A tyrosine on a helix of magnesium-dependent phosphatase-1, from core chlorophytes, lay at the centre of the site approached by a nanobody (VHH).

Target sequence: MGTEGPAAAVPRIIAFDLDGTMWWPEMYMLTGGAPFRRDAQGAVYDSRGERVRLLHDTLEIFQQLAADPAFEDTEIAYVSRTEYPEWAVPCLKLFHVPVPDGGRSHYAHIADGARRPLTLHDMGRHSEIYPGSKLTHFRRIAKDSGVDFSDMLFFDNENWNCREVSQLGVVCVHTPRGMTNAVWREGLAKFAAARGGSAAAAVPAARGQAEGGGKGKRR

Starting nanobody: QVQLQESGGGLVQPGGSLRLSCAASGSISSILKMGWYRQAPGKQREQVATILIDGKTNYADSVKGRFTISRDNAKNTVYLQMNSLKPEDTAVYYCNAIFRTYSGQKGHSWGQGTQVTVSS

Co-folded model of the target and the binder:
């Protein structure tokens, strides 16, 4: 019973890149694009029959986010630079997140499972899906949510994005193969360590520390 | 800073042909995708034709069989051969490229557009 110990710090926002992080291929690689469809087995296809697949343990991770009491107050953000938001958003609506064990989803007020399945889209409290520097995406999330960057955890398969966003104080995890249970656990541990390492490091950095104008650090 | 320069637009009669060109310049390690989009007054921009780095192409249904996209990777240039032009093809045509810089970051850029007018 006491083996859980003091509760490890859990992020207020967990943000996920899409292409190459949660699913493959990247949207721009699809030759057909919209409209997308879901078949009887839950496979998602573009208009020319090219498949979009969730990577590795993505579904299991989102099932945890949906049902584990530790994440009851955690908000999910999708943060993507895709040039095809009109393809990415339908894909988010087509991937279902069935909650196992008859367990109660934190999202039951949106999708009760019996009438309407829970989707990745339903779980996204924040959706910042459009081209440009991810500094812009995160500044909008912080503004809309009031959550400090130091209370955010971000997964992205592109190391450049992780380096750029970490400048804001967001805890970033590079996921070169996408979301596995290993990088998921690593990210949660990294966030907890950053919160426990210093109260001064946990003090919200003024958002102005991230106001470098998005431009100057992309080299 | 990737710049795209379109050329080849103009006025043509129905049934005629035009060839558009779009040359990309700047700090580009690779061009992942190039394409043509068009926008008629009062309408949303629509995808016309695209070509991926591996040569795969896609065309809007309205232009299949009439338009051909090709690319010259050595020149970072994409072409759109437009045959059997119809008044419905009248629009500003924009080039778009998705690229990777030498630092590894992906980006995209749009050209300024070139007017195509198909008028009897």
């Amino acid at each position: 019973m006491g083996t859980e110990g003091p509760a490890a710090a859990v992020p207020r926002i967990i943000a996920f890149d899409l292409d190459g992080t949660m699913w493959w291929p990247e949207m721009y690689m699809l030759t057909g694009g919209a409209p997308f469809r879901r078949d009887a087995q839950g496979a998602v296809y573009d208009s020319r029959g090219e498949r979009v697949r969730l990577l590795h343990d993505t579904l299991e991770i989102f099932q945890q986010l949906a049902a584990d009491p530790a994440f009851e107050d955690t908000e999910i953000a999708y943060v993507s630079r895709t040039e095809y938001p009109e393809w990415a958003v339908p894909c988010l609506k087509l991937f279902h997140v069935p909650v196992p064990d008859g367990g109660r989803s934190h999202y039951a007020h949106i999708a009760d499972g019996a009438r309407r399945p829970l989707t990745l889209h339903d779980m996204g409290r924040h959706s910042e899906i459009y081209p440009g520097s991810k500094l812009t995406h995160f500044r909008r999330i912080a503004k809309d949510s009031g959550v400090d960057f130091s209370d955010m955890l971000f997964f992205d398969n592109e190391n450049w994005n992780c380096r750029e966003v970490s400048q804001l104080g967001v805890v970033c995890v590079h996921t070169p193969r996408g979301m596995t249970n290993a990088v998921w656990r690593e990210g949660l541990a990294k966030f907890a360590a950053a919160r426990g390492g210093s109260a001064a490091a946990a003090v919200p950095a003024a958002r102005g520390q991230a106001e470098g104008g998005g431009k100057g650090k992309r080299r | 800073q990737v710049q795209l320069q379109e050329s080849g637009g103009g006025l043509v009669q129905p049934g005629g042909s035009l060839r558009l060109s779009c040359a990309a310049s700047g700090s580009i390690s690779s061009i992942l995708k190039m394409g043509w989009y068009r926008q008629a007054p009062g309408k949303q921009r629509e995808q016309v034709a695209t070509i991926l780095i591996d040569g795969k192409t896609n065309y809007a249904d309205s232009v299949k069989g009439r338009f051909t996209i090709s690319r010259d990777n050595a020149k970072n240039t994409v072409y759109l051969q437009m045959n059997s032009l119809k008044p419905e093809d009248t629009a500003v045509y924009y080039c778009n490229a998705i690229f990777r810089t030498y630092s590894g970051q992906k980006g995209h850029s749009w050209g300024q557009g070139t007017q195509v007018t198909v008028s009897s």

All structures were predicted, and each effect was judged by comparing computed interfaces rather than by measurement. Numbering runs sequentially along each chain, not by an antibody scheme.

That tyrosine, target Y28, was surrounded by binder L32, K33, L52 and I98, while binder K33 and Y37 hydrogen-bonded to target Y84. The nanobody's CDR2 loop lay against target M29, T31 and R48. Its CDR3 loop touched target R81, E83, P131 and W160 and formed salt bridges from R100 to target E158 and from K106 to target E26. Each mutant was made from the best design so far.

The swap S103T, placed in the starting design, was predicted to leave binding about where it was. Serine at this CDR3 position only grazed target W160, and threonine did the same. The added methyl group apparently found nothing useful to pack against, and serine was retained.

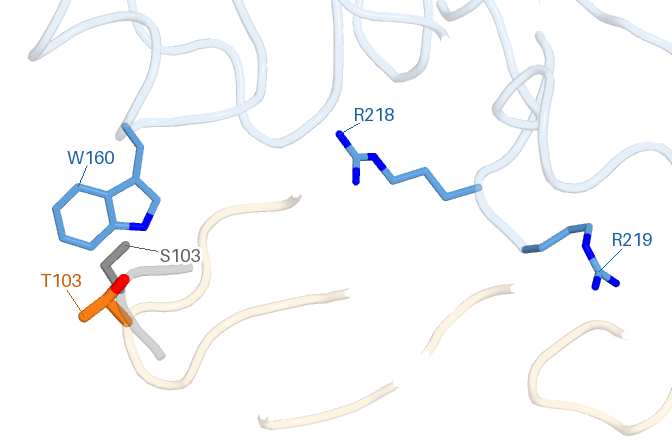
S103T near target W160, R218 and R219, with the old side chain in gray, the new one in orange and target residues in blue. In every panel, a dashed line is a polar contact in that particular model; the text follows the consensus of the predictions, so the two can differ.

When K56H was applied in CDR2, contact with the target was expected to weaken sharply. Histidine rested against target T31 as lysine had, and binder K106 even gained a salt bridge to target E158, so the contacts did not explain the loss. The position may prefer a long, positively charged side chain to a shorter, mostly neutral ring. The swap was dropped.

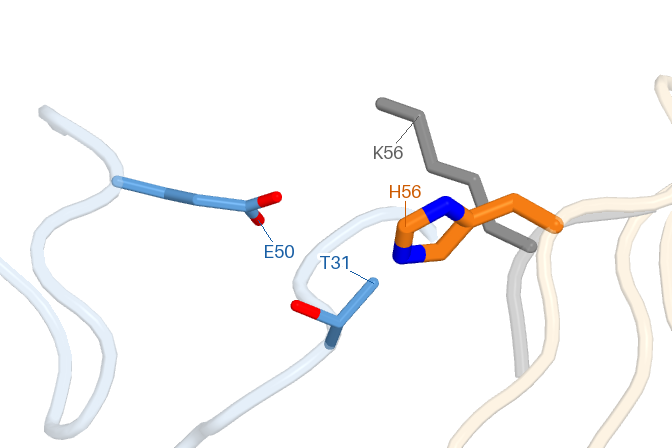
K56H beside target T31 and E50.

Under K106W, the modelled interface became much weaker. This CDR3 lysine had paired with target E26 and made a backbone hydrogen bond to target R81. With tryptophan, the nanobody could not be placed reliably on the target. Lost charge and added bulk were both plausible causes, and lysine was kept.

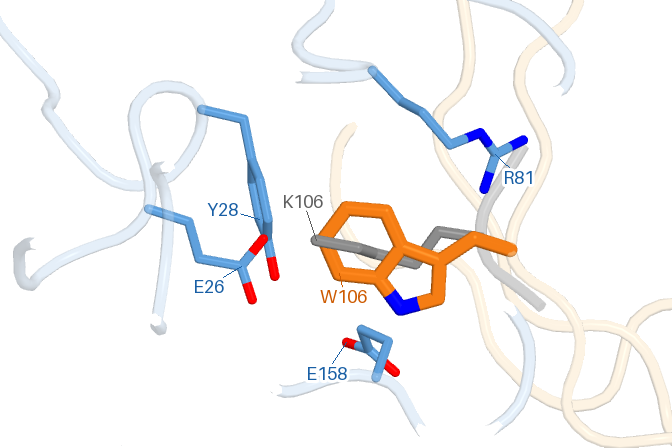
K106W laid onto the earlier design's pose, with target E26, Y28, R81 and E158.

K106Y, at the same position, shifted predicted binding very unfavorably. The nanobody adopted a different pose, in which the tyrosine lay against target P85 and V89 and the links to target E26 and R81 were gone. The new packing seemed a poor substitute for the charged pairing, and the mutant was set aside.

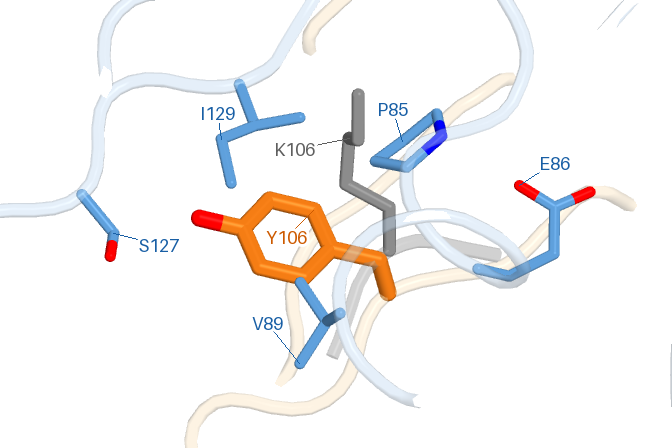
K106Y with the old binder laid onto the new pose, near target P85, E86, V89, S127 and I129.

With K106Q, contact with the target was expected to weaken. Glutamine preserved the backbone hydrogen bond to target R81 but, being neutral, could not form the salt bridge to target E26. This suggested that the charge itself mattered, and that the larger penalties for the aromatic residues reflected an added cost of shape. Lysine again stayed.

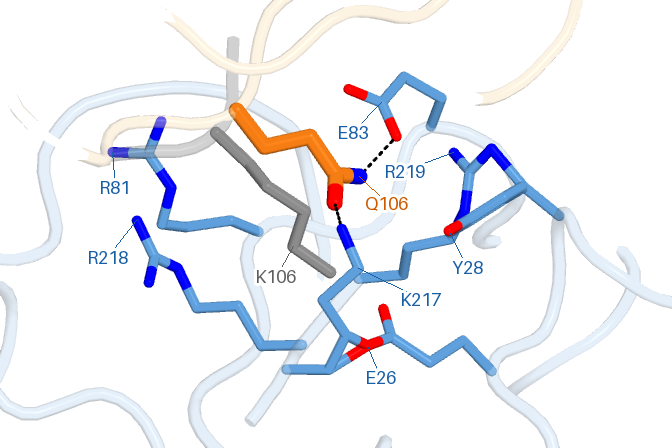
K106Q among target residues including E26, Y28, R81 and E83.

Under K33F, in CDR1, the computed interface became weaker. Lysine had packed against target Y28 while hydrogen-bonding to its backbone and to target Y84. Phenylalanine, whose side chain has no donor, kept only the packing. Binder L32 also lost contact with target Y28, and binder I98 with target E83. A new salt bridge from binder D61 to target R48 evidently did not compensate, and the swap was not kept.

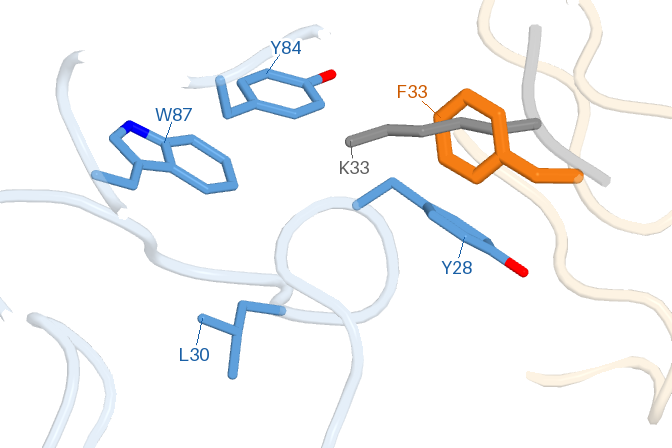
K33F with target Y28, L30, Y84 and W87.

L32I, also in CDR1, produced a large unfavorable shift in predicted binding. Leucine had leaned on target Y28, whereas the isoleucine mutant yielded no dependable pose from which to read contacts. The two residues are equal in size, so branching closer to the backbone may have disturbed the loop or its fit against the ring. Leucine remained.

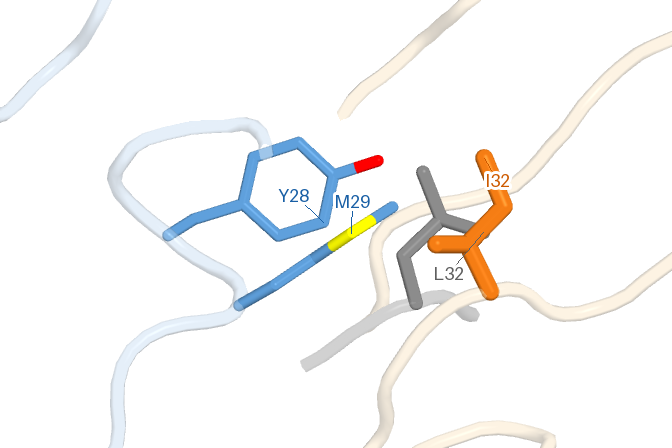
L32I next to target Y28 and M29.

When N58G was applied in CDR2, contact with the target was expected to strengthen. Asparagine had packed against target T31 and hydrogen-bonded to its backbone and to target R48, while glycine merely brushed T31. The loss of these contacts did not account for a gain, though removing the side chain may have relieved crowding or backbone strain. This mutant became the best design so far.

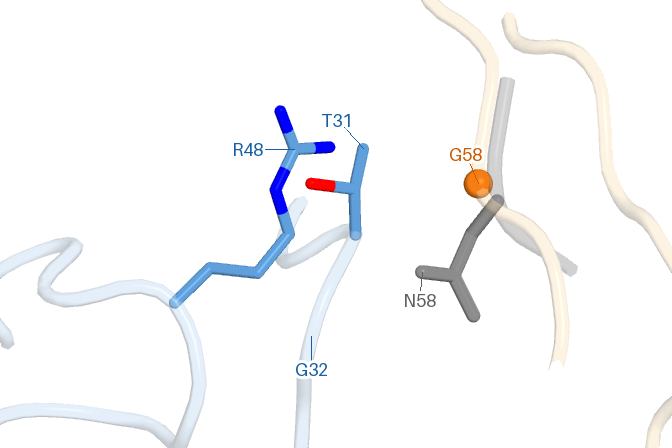
N58G with target T31, G32 and R48.

Under T57Y, added to the N58G design, the modelled interface became neither clearly stronger nor weaker. The CDR2 threonine had only skimmed target T31 and R48, and tyrosine skimmed T31 alone, while binder L52 lost its packing against target Y28. The large ring appeared to be tolerated without being used, and it was not carried forward.

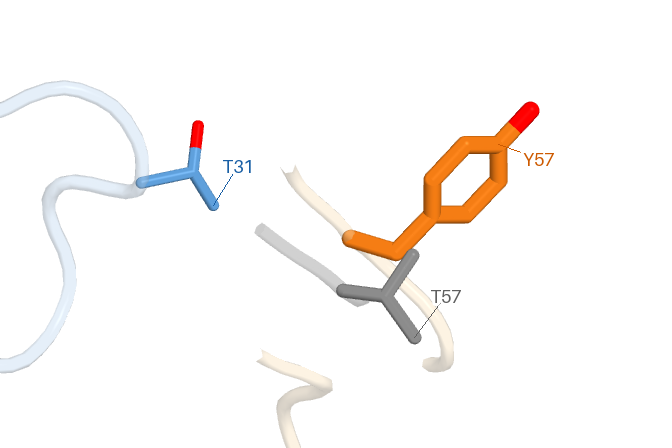
T57Y near target T31.

K106W, now placed in the design carrying G58, again shifted predicted binding very unfavorably. Here the lysine had bridged to both target E26 and E158, besides its backbone bond to target R81, and tryptophan once more left the pose uncertain. The repeat supported a need for positive charge near these acidic residues, and the swap was discarded.

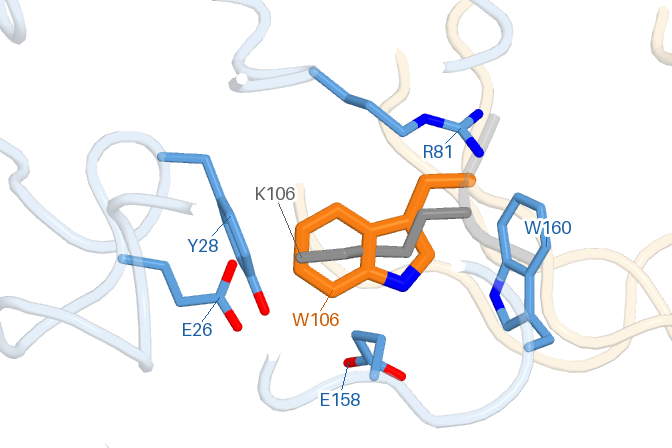
K106W with target E26, Y28, R81, E158 and W160.

With G104Y in CDR3, contact with the target was expected to persist largely unchanged. Glycine had made marginal contact with target E158 and W160, and tyrosine only just reached W160. Elsewhere, binder Q47 gained a hydrogen bond to the backbone of target T31, without evident benefit. Position 104 seemed to lie at the edge of the interface, and glycine was left in place.

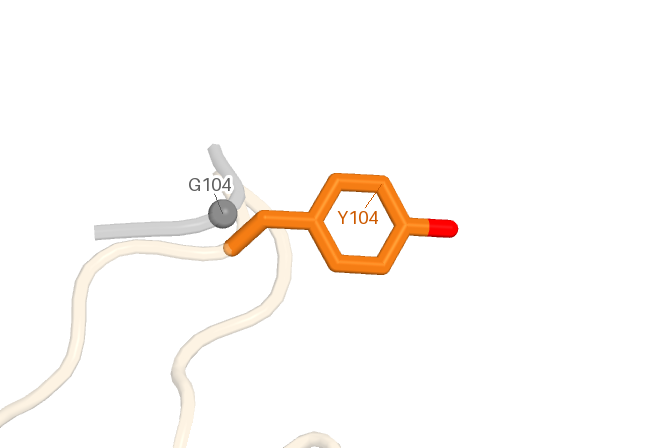
G104Y, with no target residue close enough to be drawn.

Under K56R, the predicted interface became stronger. In the best design so far, this CDR2 lysine had packed against target T31 and formed a salt bridge with target E50. Arginine preserved both and added a hydrogen bond to the backbone of target M29. Its broad guanidinium group can serve a carboxylate and a backbone carbonyl at once, which probably explained the gain. The swap was carried forward with N58G.

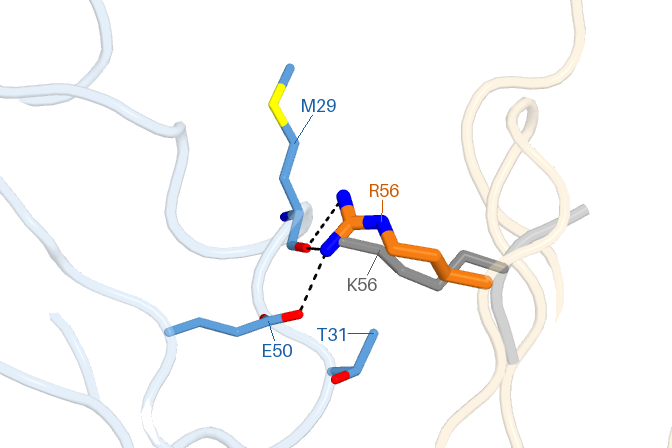
K56R with target M29, T31 and E50.

T57Q, placed in the design carrying R56 and G58, left computed binding about where it was. The threonine's backbone had hydrogen-bonded to target R48, whereas glutamine made only glancing contact with target T31 and R48. Together with the tyrosine mutant, this implied that little depended on the side chain here. Threonine was retained.

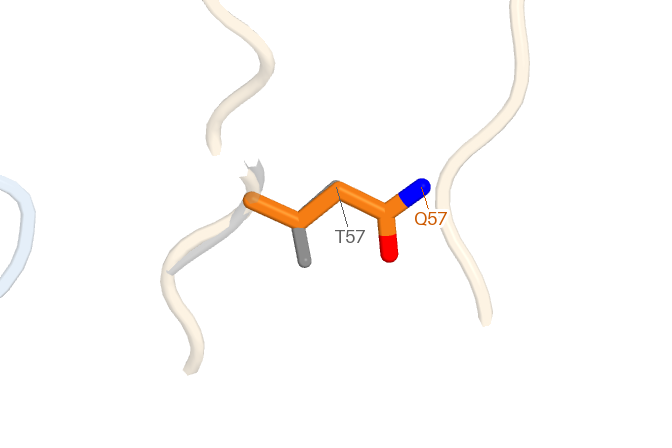
T57Q with the old binder laid onto the new pose and no target residue near enough to be drawn.

When H108P was applied in CDR3, contact with the target was expected to weaken greatly. Histidine had rested against target E83 and P131, and proline reached only E83. That difference alone hardly explained so large an effect. Proline restricts the backbone and lacks an amide hydrogen, so it may have distorted the loop. The mutant was dropped.

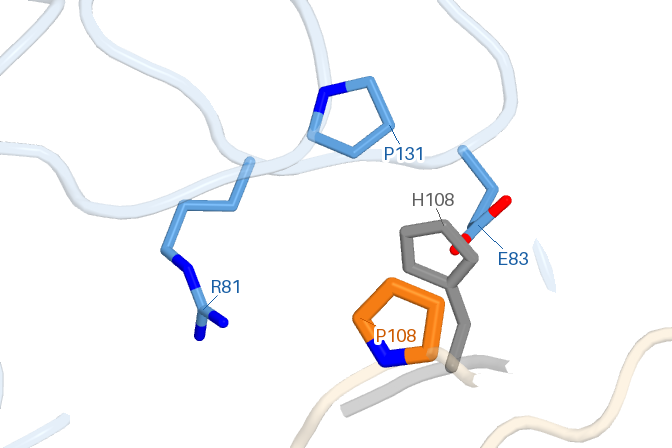
H108P beside target R81, E83 and P131.

Under G58R, the modelled interface became far weaker. Glycine had scarcely met target T31 and R48, while arginine packed against T31 and hydrogen-bonded to the backbone of target T31 and G32. However, binder Q47 lost a hydrogen bond to target Y84. As with asparagine, a side chain at this CDR2 position seemed to make local contacts at the expense of the wider fit, and glycine stayed.

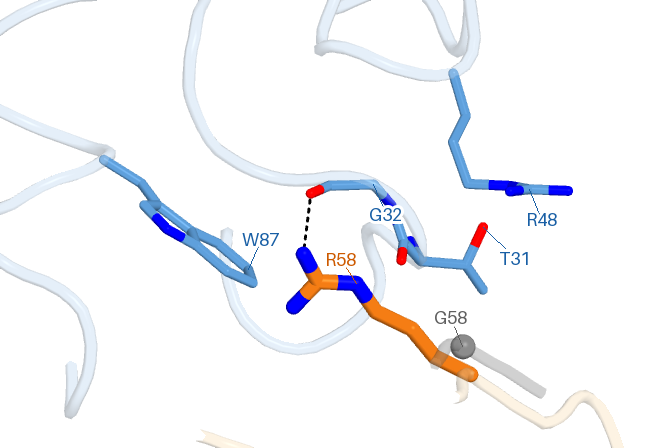
G58R with target T31, G32, R48 and W87.

I98R, placed in CDR3 of the best design so far, shifted predicted binding steeply for the worse. Isoleucine had packed against target Y28 and E83, and the arginine mutant gave no trustworthy pose. Although the nearby glutamate might have offered a salt bridge, the spot probably suited a compact nonpolar residue better than a long charged one. Isoleucine was kept.

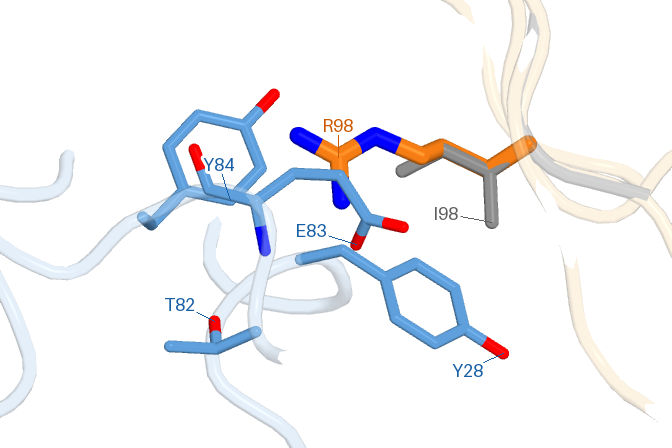
I98R laid onto the earlier design's pose, with target Y28, T82, E83 and Y84.

With H108A, contact with the target was expected to strengthen. Alanine kept histidine's packing against target E83 and gave up target P131, just as proline had, so the contacts did not explain the opposite outcomes. A small residue with an ordinary backbone may have let CDR3 settle without histidine's bulk or proline's constraint. The swap was adopted.

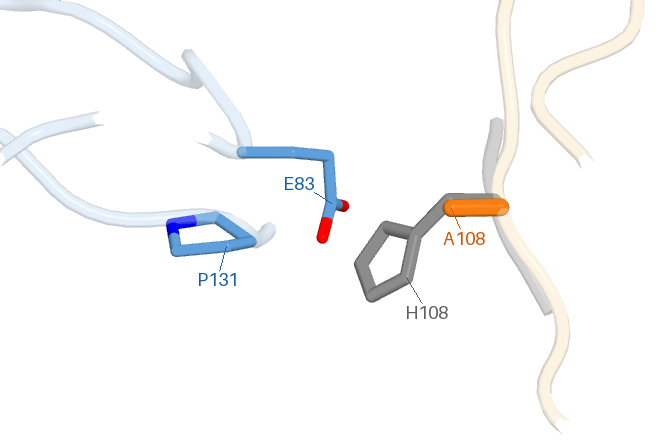
H108A beside target E83 and P131.

The best design overall combined K56R, N58G and H108A. Its interface was modelled with confidence, and its predicted binding was far better than that of the starting nanobody.

Final nanobody: QVQLQESGGGLVQPGGSLRLSCAASGSISSILKMGWYRQAPGKQREQVATILIDGRTGYADSVKGRFTISRDNAKNTVYLQMNSLKPEDTAVYYCNAIFRTYSGQKGASWGQGTQVTVSS

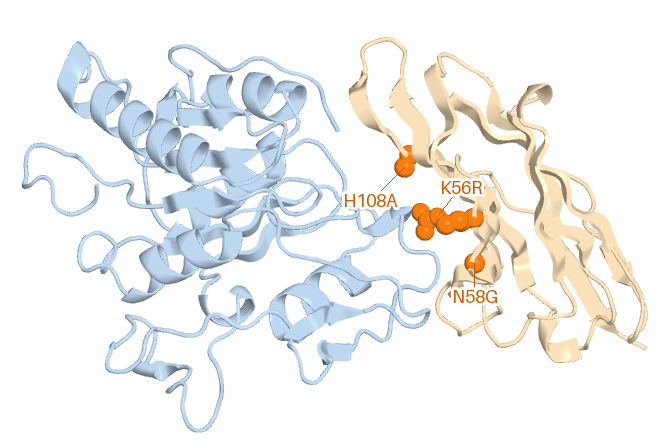
The whole final complex, with the target in pale blue, the binder in pale orange and the side chains that differ from the start as orange spheres.

Taken together, the predictions favored a binder that enclosed target Y28 with nonpolar side chains and met the nearby glutamates with positive charge. Binder L32, L52 and I98 supplied the packing, while K33 added hydrogen bonds to the Y28 backbone and, along with framework Y37, to target Y84. Lysine was preferred at binder position 106, opposite target E26, and arginine at 56, where it reached both target E50 and the M29 backbone. Binder R100 paired with target E158 and binder Q105 lay against target W160, although these, like Y37 and L52, were never varied.

The predictions also favored small residues at binder positions 58 and 108, glycine and alanine respectively, even at the cost of direct contacts, and were indifferent to the swaps tried at 57, 103 and 104. They disfavored neutral or aromatic replacements for the lysines at 33, 56 and 106, isoleucine at 32, arginine at 58 or 98, and proline at 108.